# Redesigning a minibinder against a methyltransferase domain protein

The target is a methyltransferase type 12 domain-containing protein from Micrococcales.

Target sequence: MGAQTNYAEYTRKMLTLVERGVDFEVDARFIDVLVPRRARILDIGCGIGNAVAALRSRGHQAFGIDPTPELFLAATALHDASWFRQINAGALFDPKLSEAGLPERFDVVLASGNVPEFLTETELQIVFDFARQRLTNFGSLVIGTSSAAPHGTAYLDELAQSHGLHVQQRFSDWHLNPFTPESPWSVSVYTVKNLRGPFEAPDGIFVLPA

Starting binder: MKFLAVLFTKSGGKWSADAIPVDSNEALEKVKKRFEEDKKKAEEKGLSDIEMELIVLKRSSSSSN

Predicted complex (target, then binder):
């Protein structure tokens, strides 16, 4: 499925899987592990909003964007409409996005599934630029994509470096399996600083005072 | 809104979608009935290159808890 995929066809396939009860929350669970409670999260290409809703149910301040009219209508009909904006990645710096009550900073920016396959090179550059400018100092840009995507991990790492982001970790899936050159999928964690924390104890590390 | 009904039609090798907000079970049954009637008419006219699907999504109530 390339960058020129018909959105109605994609939406039909996705909604069929949702109707069958397929789990579309695995990326949300991955993100939930990476952050303390009440994190500010932007899901780029959020579809019908399953990941956003899952993160919201865990107390995070999660928002989603998707340009697809059918997906946006579904997301706002299924969930709290205030969590979503109908906008493509190319408009991430649109003042209307800022003015629409979204946080100035994010602890995570997520682009998962086949979303990186739908983005042009220019849109990917905008995503990396947005992440560099709008992530907190210890925040993460998380990209999940297939090896069949037109932009492999080497290209994404080059974009990250040119935008002042560092690849901190890479996995072969959302279940933290190791990445290898033969992996058919990658989950890449890019950071502004070369670490995701620090977090205050006991968050992540339980330490009793002496 | 209680449901979202999405009608998918494939014609000439291309899918299109039409989303219909539905506020009640009664309204949903009317949408389903109309869909079946339209699908049957297409089949009776021998429009074998037309595919039609209806997908119904229910609004989750868990976000209100």
């Amino acid at each position: 499925m390339g960058a020129q995929t018909n959105y109605a066809e994609y939406t039909r396939k996705m909604l069929t899987l949702v109707e069958r009860g397929v789990d579309f929350e695995v990326d949300a669970r991955f993100i939930d592990v990476l952050v303390p409670r009440r994190a500010r999260i932007l899901d780029i290409g959020c579809g019908i909003g399953n990941a956003v809703a899952a993160l919201r149910s865990r107390g995070h301040q999660a928002f989603g964007i998707d340009p697809t009219p059918e997906l946006f209508l579904a997301a706002t009909a299924l969930h709290d409409a205030s969590w979503f904006r109908q906008i493509n990645a190319g408009a991430l710096f649109d003042p209307k996005l800022s003015e629409a009550g979204l946080p100035e900073r994010f602890d995570v920016v997520l682009a998962s599934g086949n979303v990186p396959e739908f983005l042009t090179e220019t849109e990917l550059q905008i995503v990396f630029d947005f992440a560099r400018q709008r992530l907190t100092n210890f925040g993460s840009l998380v990209i999940g994509t297939s090896s069949a995507a037109p932009h492999g991990t080497a290209y994404l790492d080059e974009l990250a470096q040119s935008h002042g982001l560092h690849v901190q970790q890479r996995f072969s899936d959302w279940h933290l399996n190791p990445f290898t050159p033969e992996s058919p999928w990658s989950v890449s964690v890019y950071t502004v600083k070369n670490l995701r924390g620090p977090f205050e104890a006991p968050d992540g590390i339980f330490v009793l005072p002496a | 809104m209680k449901f979202l009904a999405v009608l998918f039609t494939k014609s000439g090798g291309k899918w299109s979608a039409d989303a219909i907000p539905v506020d009640s079970n009664e309204a949903l049954e009317k949408v389903k009935k109309r869909f079946e009637e339209d699908k049957k008419k297409a089949e009776e006219k021998g429009l074998s290159d037309i595919e039609m699907e209806l997908i119904v999504l229910k609004r989750s109530s868990s976000s209100s808890n």

All structures and outcomes here are computed predictions, with nothing measured in a lab.

## M to F at position 1, F to W at position 8

Would these binder substitutions be predicted to help or hurt the interaction? Hurt. Binder F8 originally rests against target T11, R12 and L15, while binder M1 has no lasting contact. The variant cannot be placed reliably. Tryptophan may be too bulky, though neither substitution is tested alone.

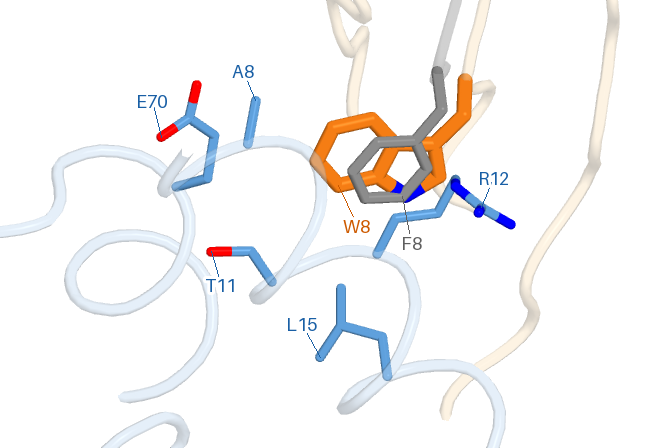
F to W at position 8, old side chain gray and new orange, with target T11, R12 and L15 in blue. In every panel, a dashed line is a polar contact in that particular model; some don't hold up in repeat predictions, and the text doesn't count them.

## L to E at position 57, R to L at position 59

Can this variant out-bind the working design, still the starting sequence, in prediction? No, it falls far short. Binder L57 touches target L15 and L78, and binder R59 also meets that L78. No dependable pose remains, perhaps because a charged glutamate suits these leucines poorly.

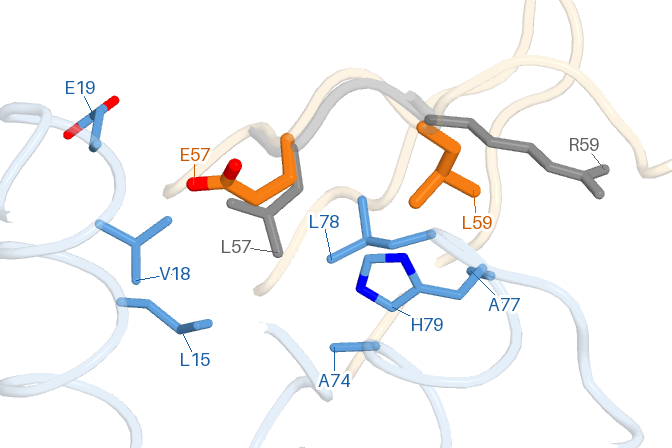
Binder E57 and L59, overlaid on the earlier pose, near target L15 and L78.

## M to F at position 1, A to H at position 17

Is this a stronger, weaker or unchanged predicted binder? Weaker. Binder A17 only grazes target A8 and E70, and the variant's placement is uncertain. Histidine may fit badly, but F1, present in an earlier loss too, could contribute.

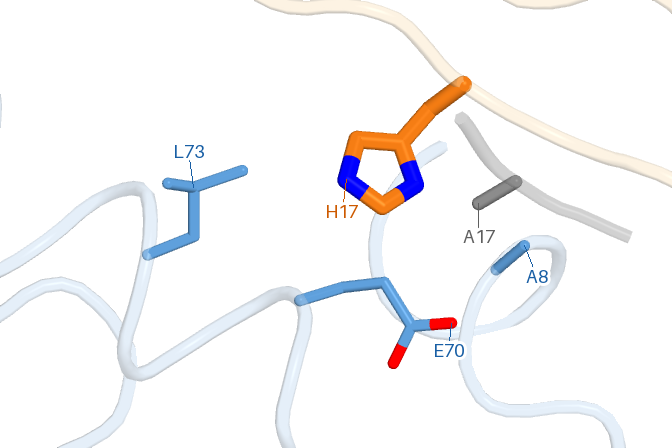
A to H at position 17, near target A8, E70 and L73.

## L to Y at position 57

Is this substitution expected to improve, impair or maintain binding? It likely impairs it greatly. Replacing the leucine that meets target L15 and L78 is enough to leave no convincing pose. That patch seems to prefer a compact aliphatic group to a large ring with a polar tip.

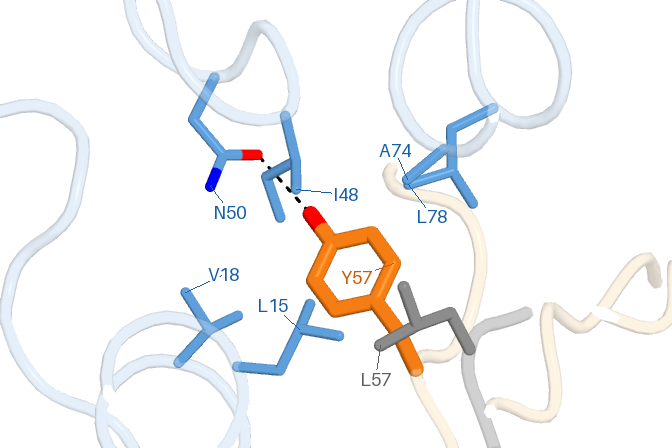
L to Y at position 57, near target L15, V18 and L78.

## L to V at position 4, A to L at position 19

Would this pair help or hurt the modelled interaction? Help. Binder position 4 moves from target A74 to A77 and L78. Binder position 19, which touched only target L73, now also reaches E70 and A74. Leucine plausibly covers more of the helix while valine makes room, though their contributions cannot be separated. Both enter the working design.

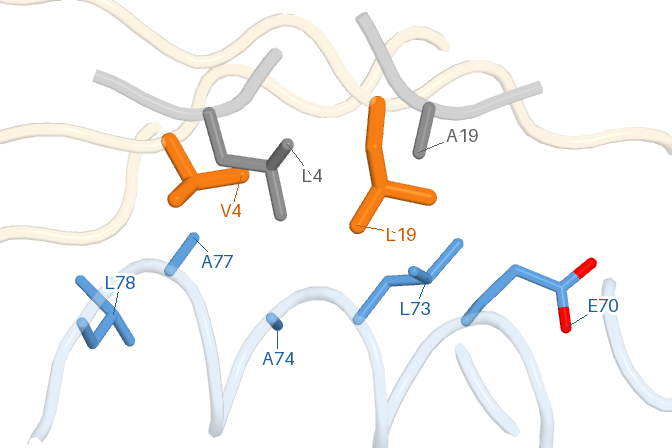
New binder residues V4 and L19, with target E70, L73, A74, A77 and L78.

## V to F at position 6

Is this variant predicted to out-bind the working design? No, it roughly ties. The ring keeps valine's contact with target L15 and adds A74 and L78. However, binder L19 trades target E70 and A74 for A77, so gains and losses may cancel. The working design keeps V6.

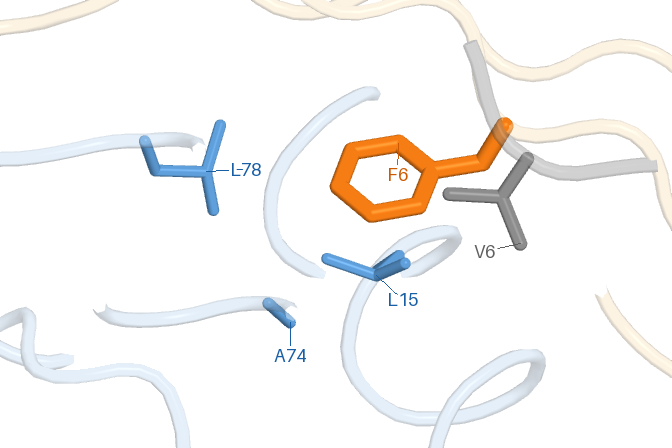
V to F at position 6, near target L15, A74 and L78.

## K to Q at position 2, F to I at position 8

Where does predicted binding land: stronger, weaker or unchanged? Much weaker, with no trustworthy pose. Binder K2 merely brushes target A77, whereas binder F8 lies against target T11, R12 and L15. Losing the flat ring is therefore the likelier cause.

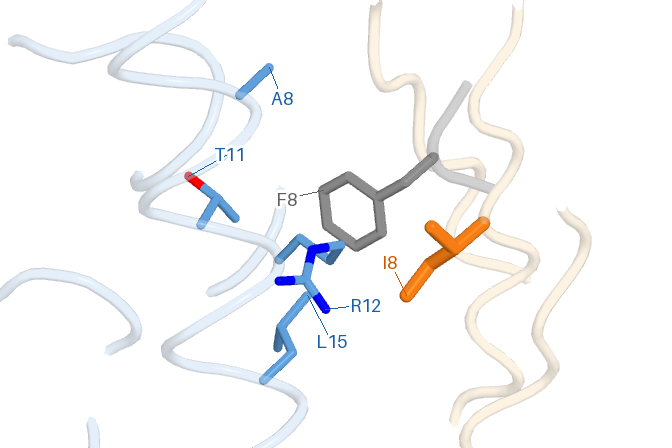
F to I at position 8, near target T11, R12 and L15.

## V to L at position 6, F to N at position 8

Should we expect improved, impaired or maintained binding? Likely impaired. Binder L6 still meets target L15, but binder N8 retains only target R12. The pose shifts, and binder W15 and I55 lose target A8 and L15, respectively. A small polar amide probably cannot replace the ring's broad nonpolar face.

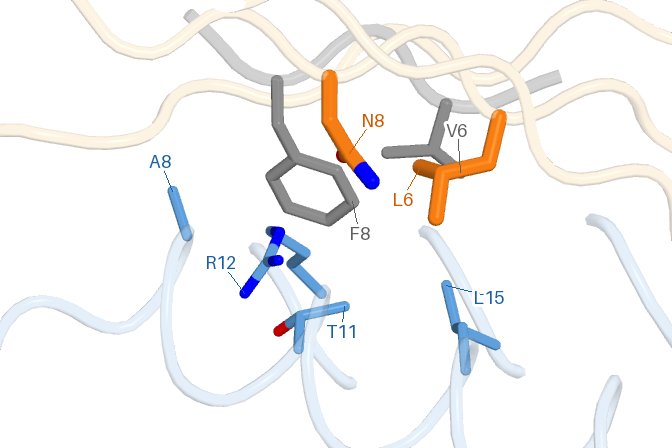
New binder residues L6 and N8, near target T11, R12 and L15.

## A to V at position 42, R to K at position 59

Would these substitutions help or hurt predicted binding? Neither, really, and they are not kept. Binder position 42 makes no steady target contact either way. Binder R59 leans on target L78 and hydrogen-bonds to its backbone, while lysine hardly reaches it, suggesting that this bond matters little.

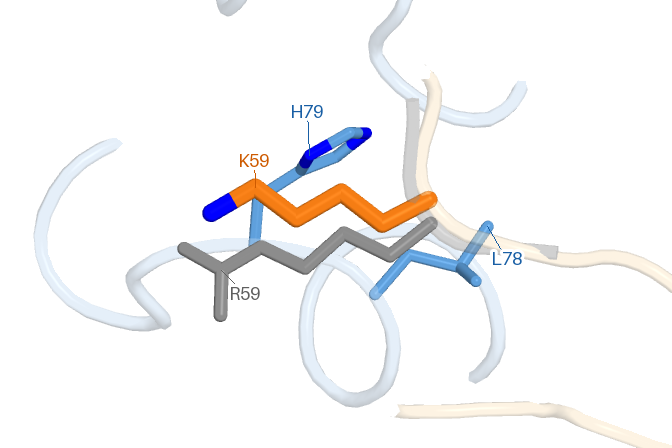
R to K at position 59, near target L78 and H79.

## V to L at position 6, L to A at position 57

Can this variant beat the working design's computed binding? No, it trails badly. Binder L6 preserves the contact with target L15. In the working design, L57 nestles against target L15, I48 and L78, but alanine only skims L78, probably leaving a hydrophobic hollow unfilled.

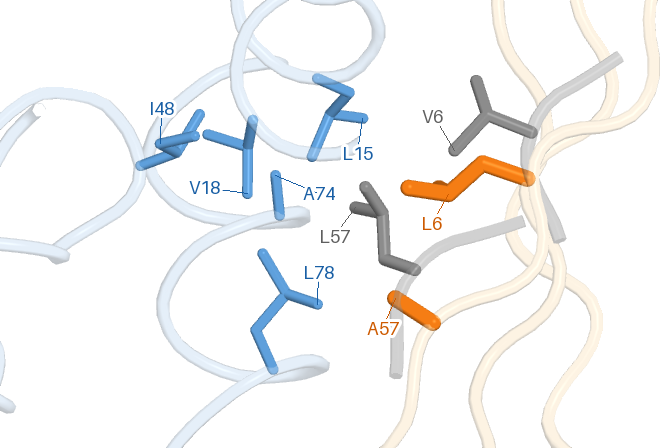
New binder residues L6 and A57, near target L15, I48 and L78.

## W to E at position 15, I to R at position 55

Does this variant sort as a stronger, weaker or unchanged predicted binder? Far weaker. Binder W15 covers target A8, E9 and R12, and binder I55 touches target L15. With both replaced, no reliable pose emerges. Either new charge could disrupt this packing.

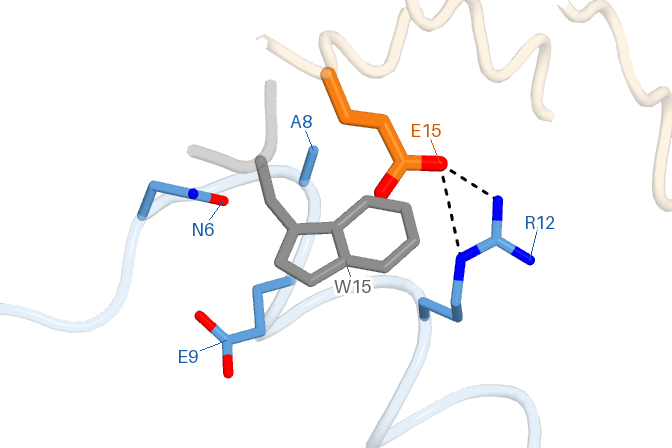
W to E at position 15, near target A8, E9 and R12.

## V to I at position 6, I to H at position 55

Is this pair likely to improve, impair or maintain modelled binding? Impair it. Binder I6 stays on target L15, while binder H55 leaves that leucine for target T16 and E19, hydrogen-bonding to the latter. The new bond may not repay the lost hydrophobic contact, although I6 could share the blame.

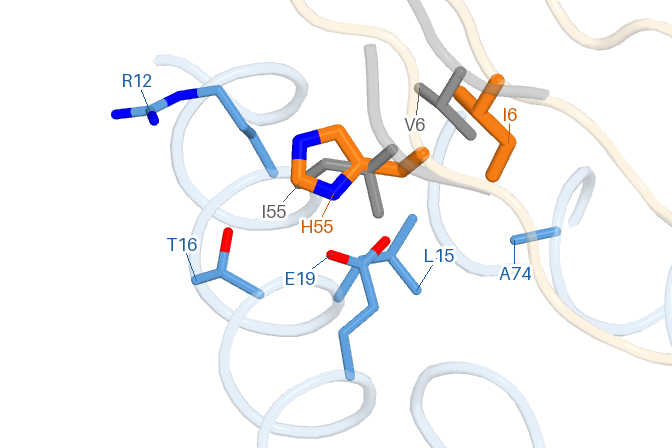
New binder residues I6 and H55, near target L15, T16 and E19.

## F to D at position 8, L to F at position 57

Would the predicted interaction be helped or hurt? Hurt severely, and the pose becomes uncertain. Both original residues touch target L15. Aspartate brings charge to a nonpolar contact, and phenylalanine may fit position 57 as poorly as tyrosine seems to.

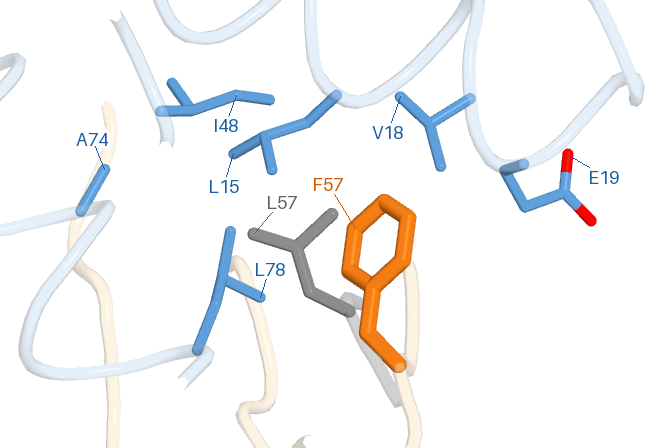
L to F at position 57, near target L15, I48 and L78.

## F to M at position 8, E to M at position 53

Is this variant expected to out-bind the working design? No, it falls well behind and cannot be positioned with confidence. It removes both the binder's F8 ring, which lies against target R12, and the binder's E53 salt bridge to that arginine. Methionine supplies neither a flat face nor a negative charge, so either loss could matter.

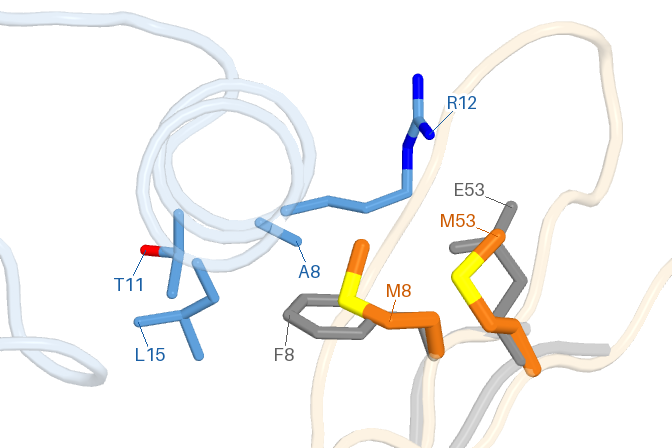
Binder M8 and M53, overlaid on the earlier pose, near target R12 and L15.

## A to M at position 17, K to R at position 58

Which bin fits the prediction: stronger binder, weaker binder or no change? Stronger binder. In the working design, A17 touches target E70, and methionine reaches target T11 as well. Binder position 58 only brushes target L78 before and after, though nearby binder S60 gains a backbone hydrogen bond with that leucine. Methionine's flexible reach is a plausible but unisolated cause. Both substitutions are carried forward.

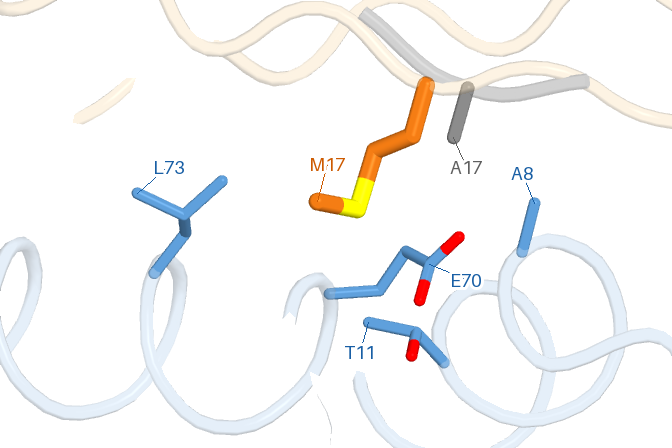
A to M at position 17, near target T11 and E70.

## W to L at position 15, S to N at position 62

Do these substitutions improve, impair or maintain expected binding? They likely maintain it. Leucine meets target A8, E9 and R12 as tryptophan does, suggesting that a ring is optional here. Binder position 62 exchanges target W83 for a faint touch on D80, and binder K10 gains a salt bridge with target E9. Neither substitution is kept.

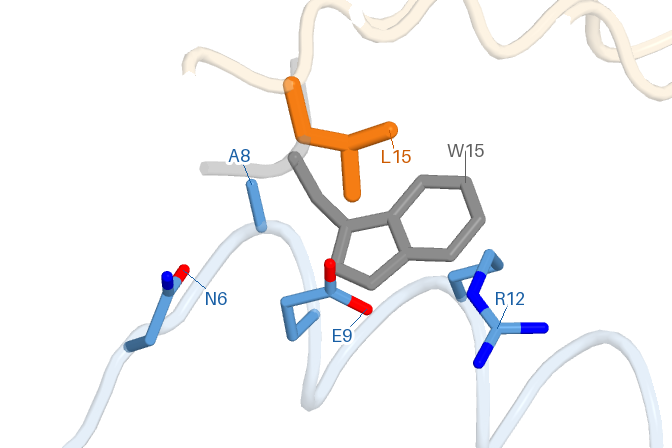
W to L at position 15, near target A8, E9 and R12.

## V to F at position 6

Would this substitution help or hurt predicted binding with binder M17 and R58 present? Help, and it joins the working design. The ring again extends from target L15 to A74 and L78. This time binder L19 gains target A77 without giving anything up, although binder L57 loses target L15. The changed background apparently matters, but the contacts do not fully explain why.

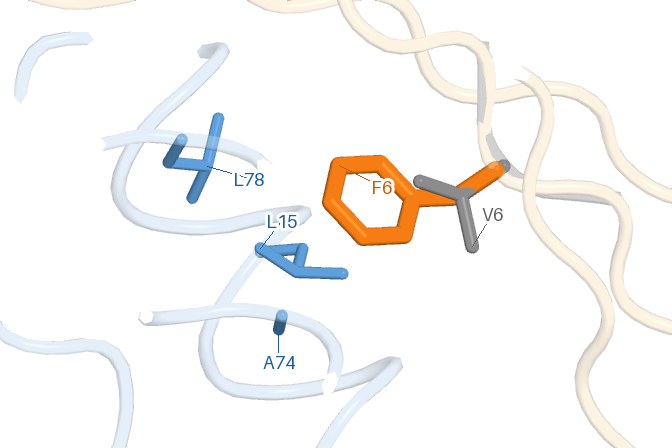
V to F at position 6, beside target L15, A74 and L78.

## E to K at position 37, R to K at position 59

Can this variant surpass the working design in predicted binding? No, it comes out about level and is set aside. Binder position 37 has no persistent target contact. Binder K59 still rests on target L78 but lacks arginine's hydrogen bond to the target A77 backbone, apparently at little cost.

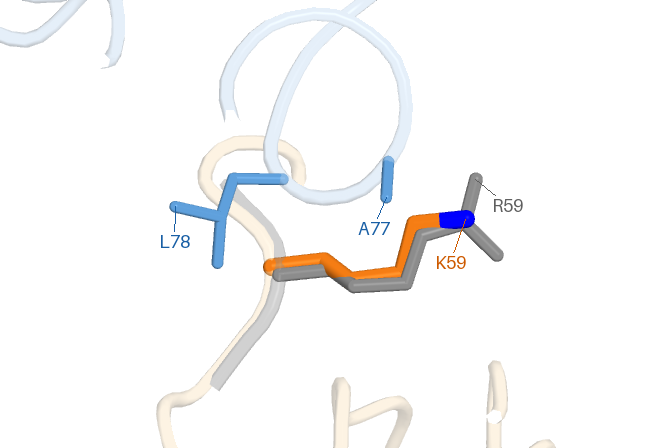
R to K at position 59, near target A77 and L78.

## What this target wants from a binder

The best design carries the new residues V4, F6, M17, L19 and R58. It is predicted to bind far better than the start, with a confidently modelled interface.

Final binder: MKFVAFLFTKSGGKWSMDLIPVDSNEALEKVKKRFEEDKKKAEEKGLSDIEMELIVLRRSSSSSN

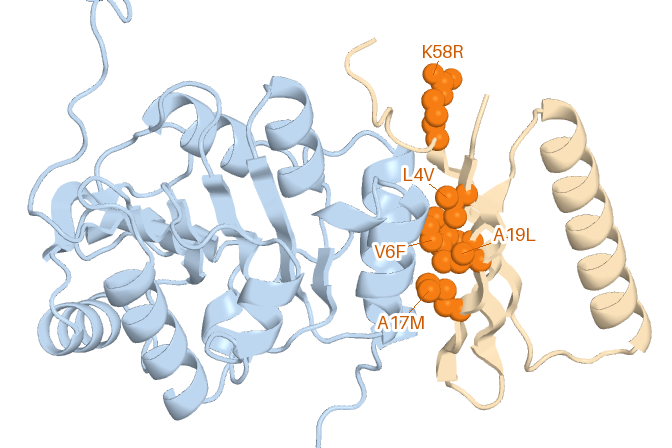
The final complex, target pale blue and binder pale orange, with substituted side chains as orange spheres.

The predictions favor a largely hydrophobic sheet laid across the target's helices, centered on target L15 and L78. On the binder, they favor phenylalanine at position 8, against target T11, R12 and L15, and leucine at position 57, against target V18, E19 and L78. Every variant replacing either fares worse, though only position 57 is tested alone.

Around this core, the favored binder has F6 spanning target L15, A74 and L78, a gain seen only with binder M17 and R58 present. Its nonpolar V4, M17, L19 and I55 extend the packing, its E53 pairs with target R12, and its S60 hydrogen-bonds to target L78 and H79. Binder position 15 appears to accept tryptophan or leucine, and position 59 arginine or lysine.

The predictions discourage charged or polar replacements at binder positions 8, 15, 55 and 57, and either shrinking position 57 or giving it an aromatic ring.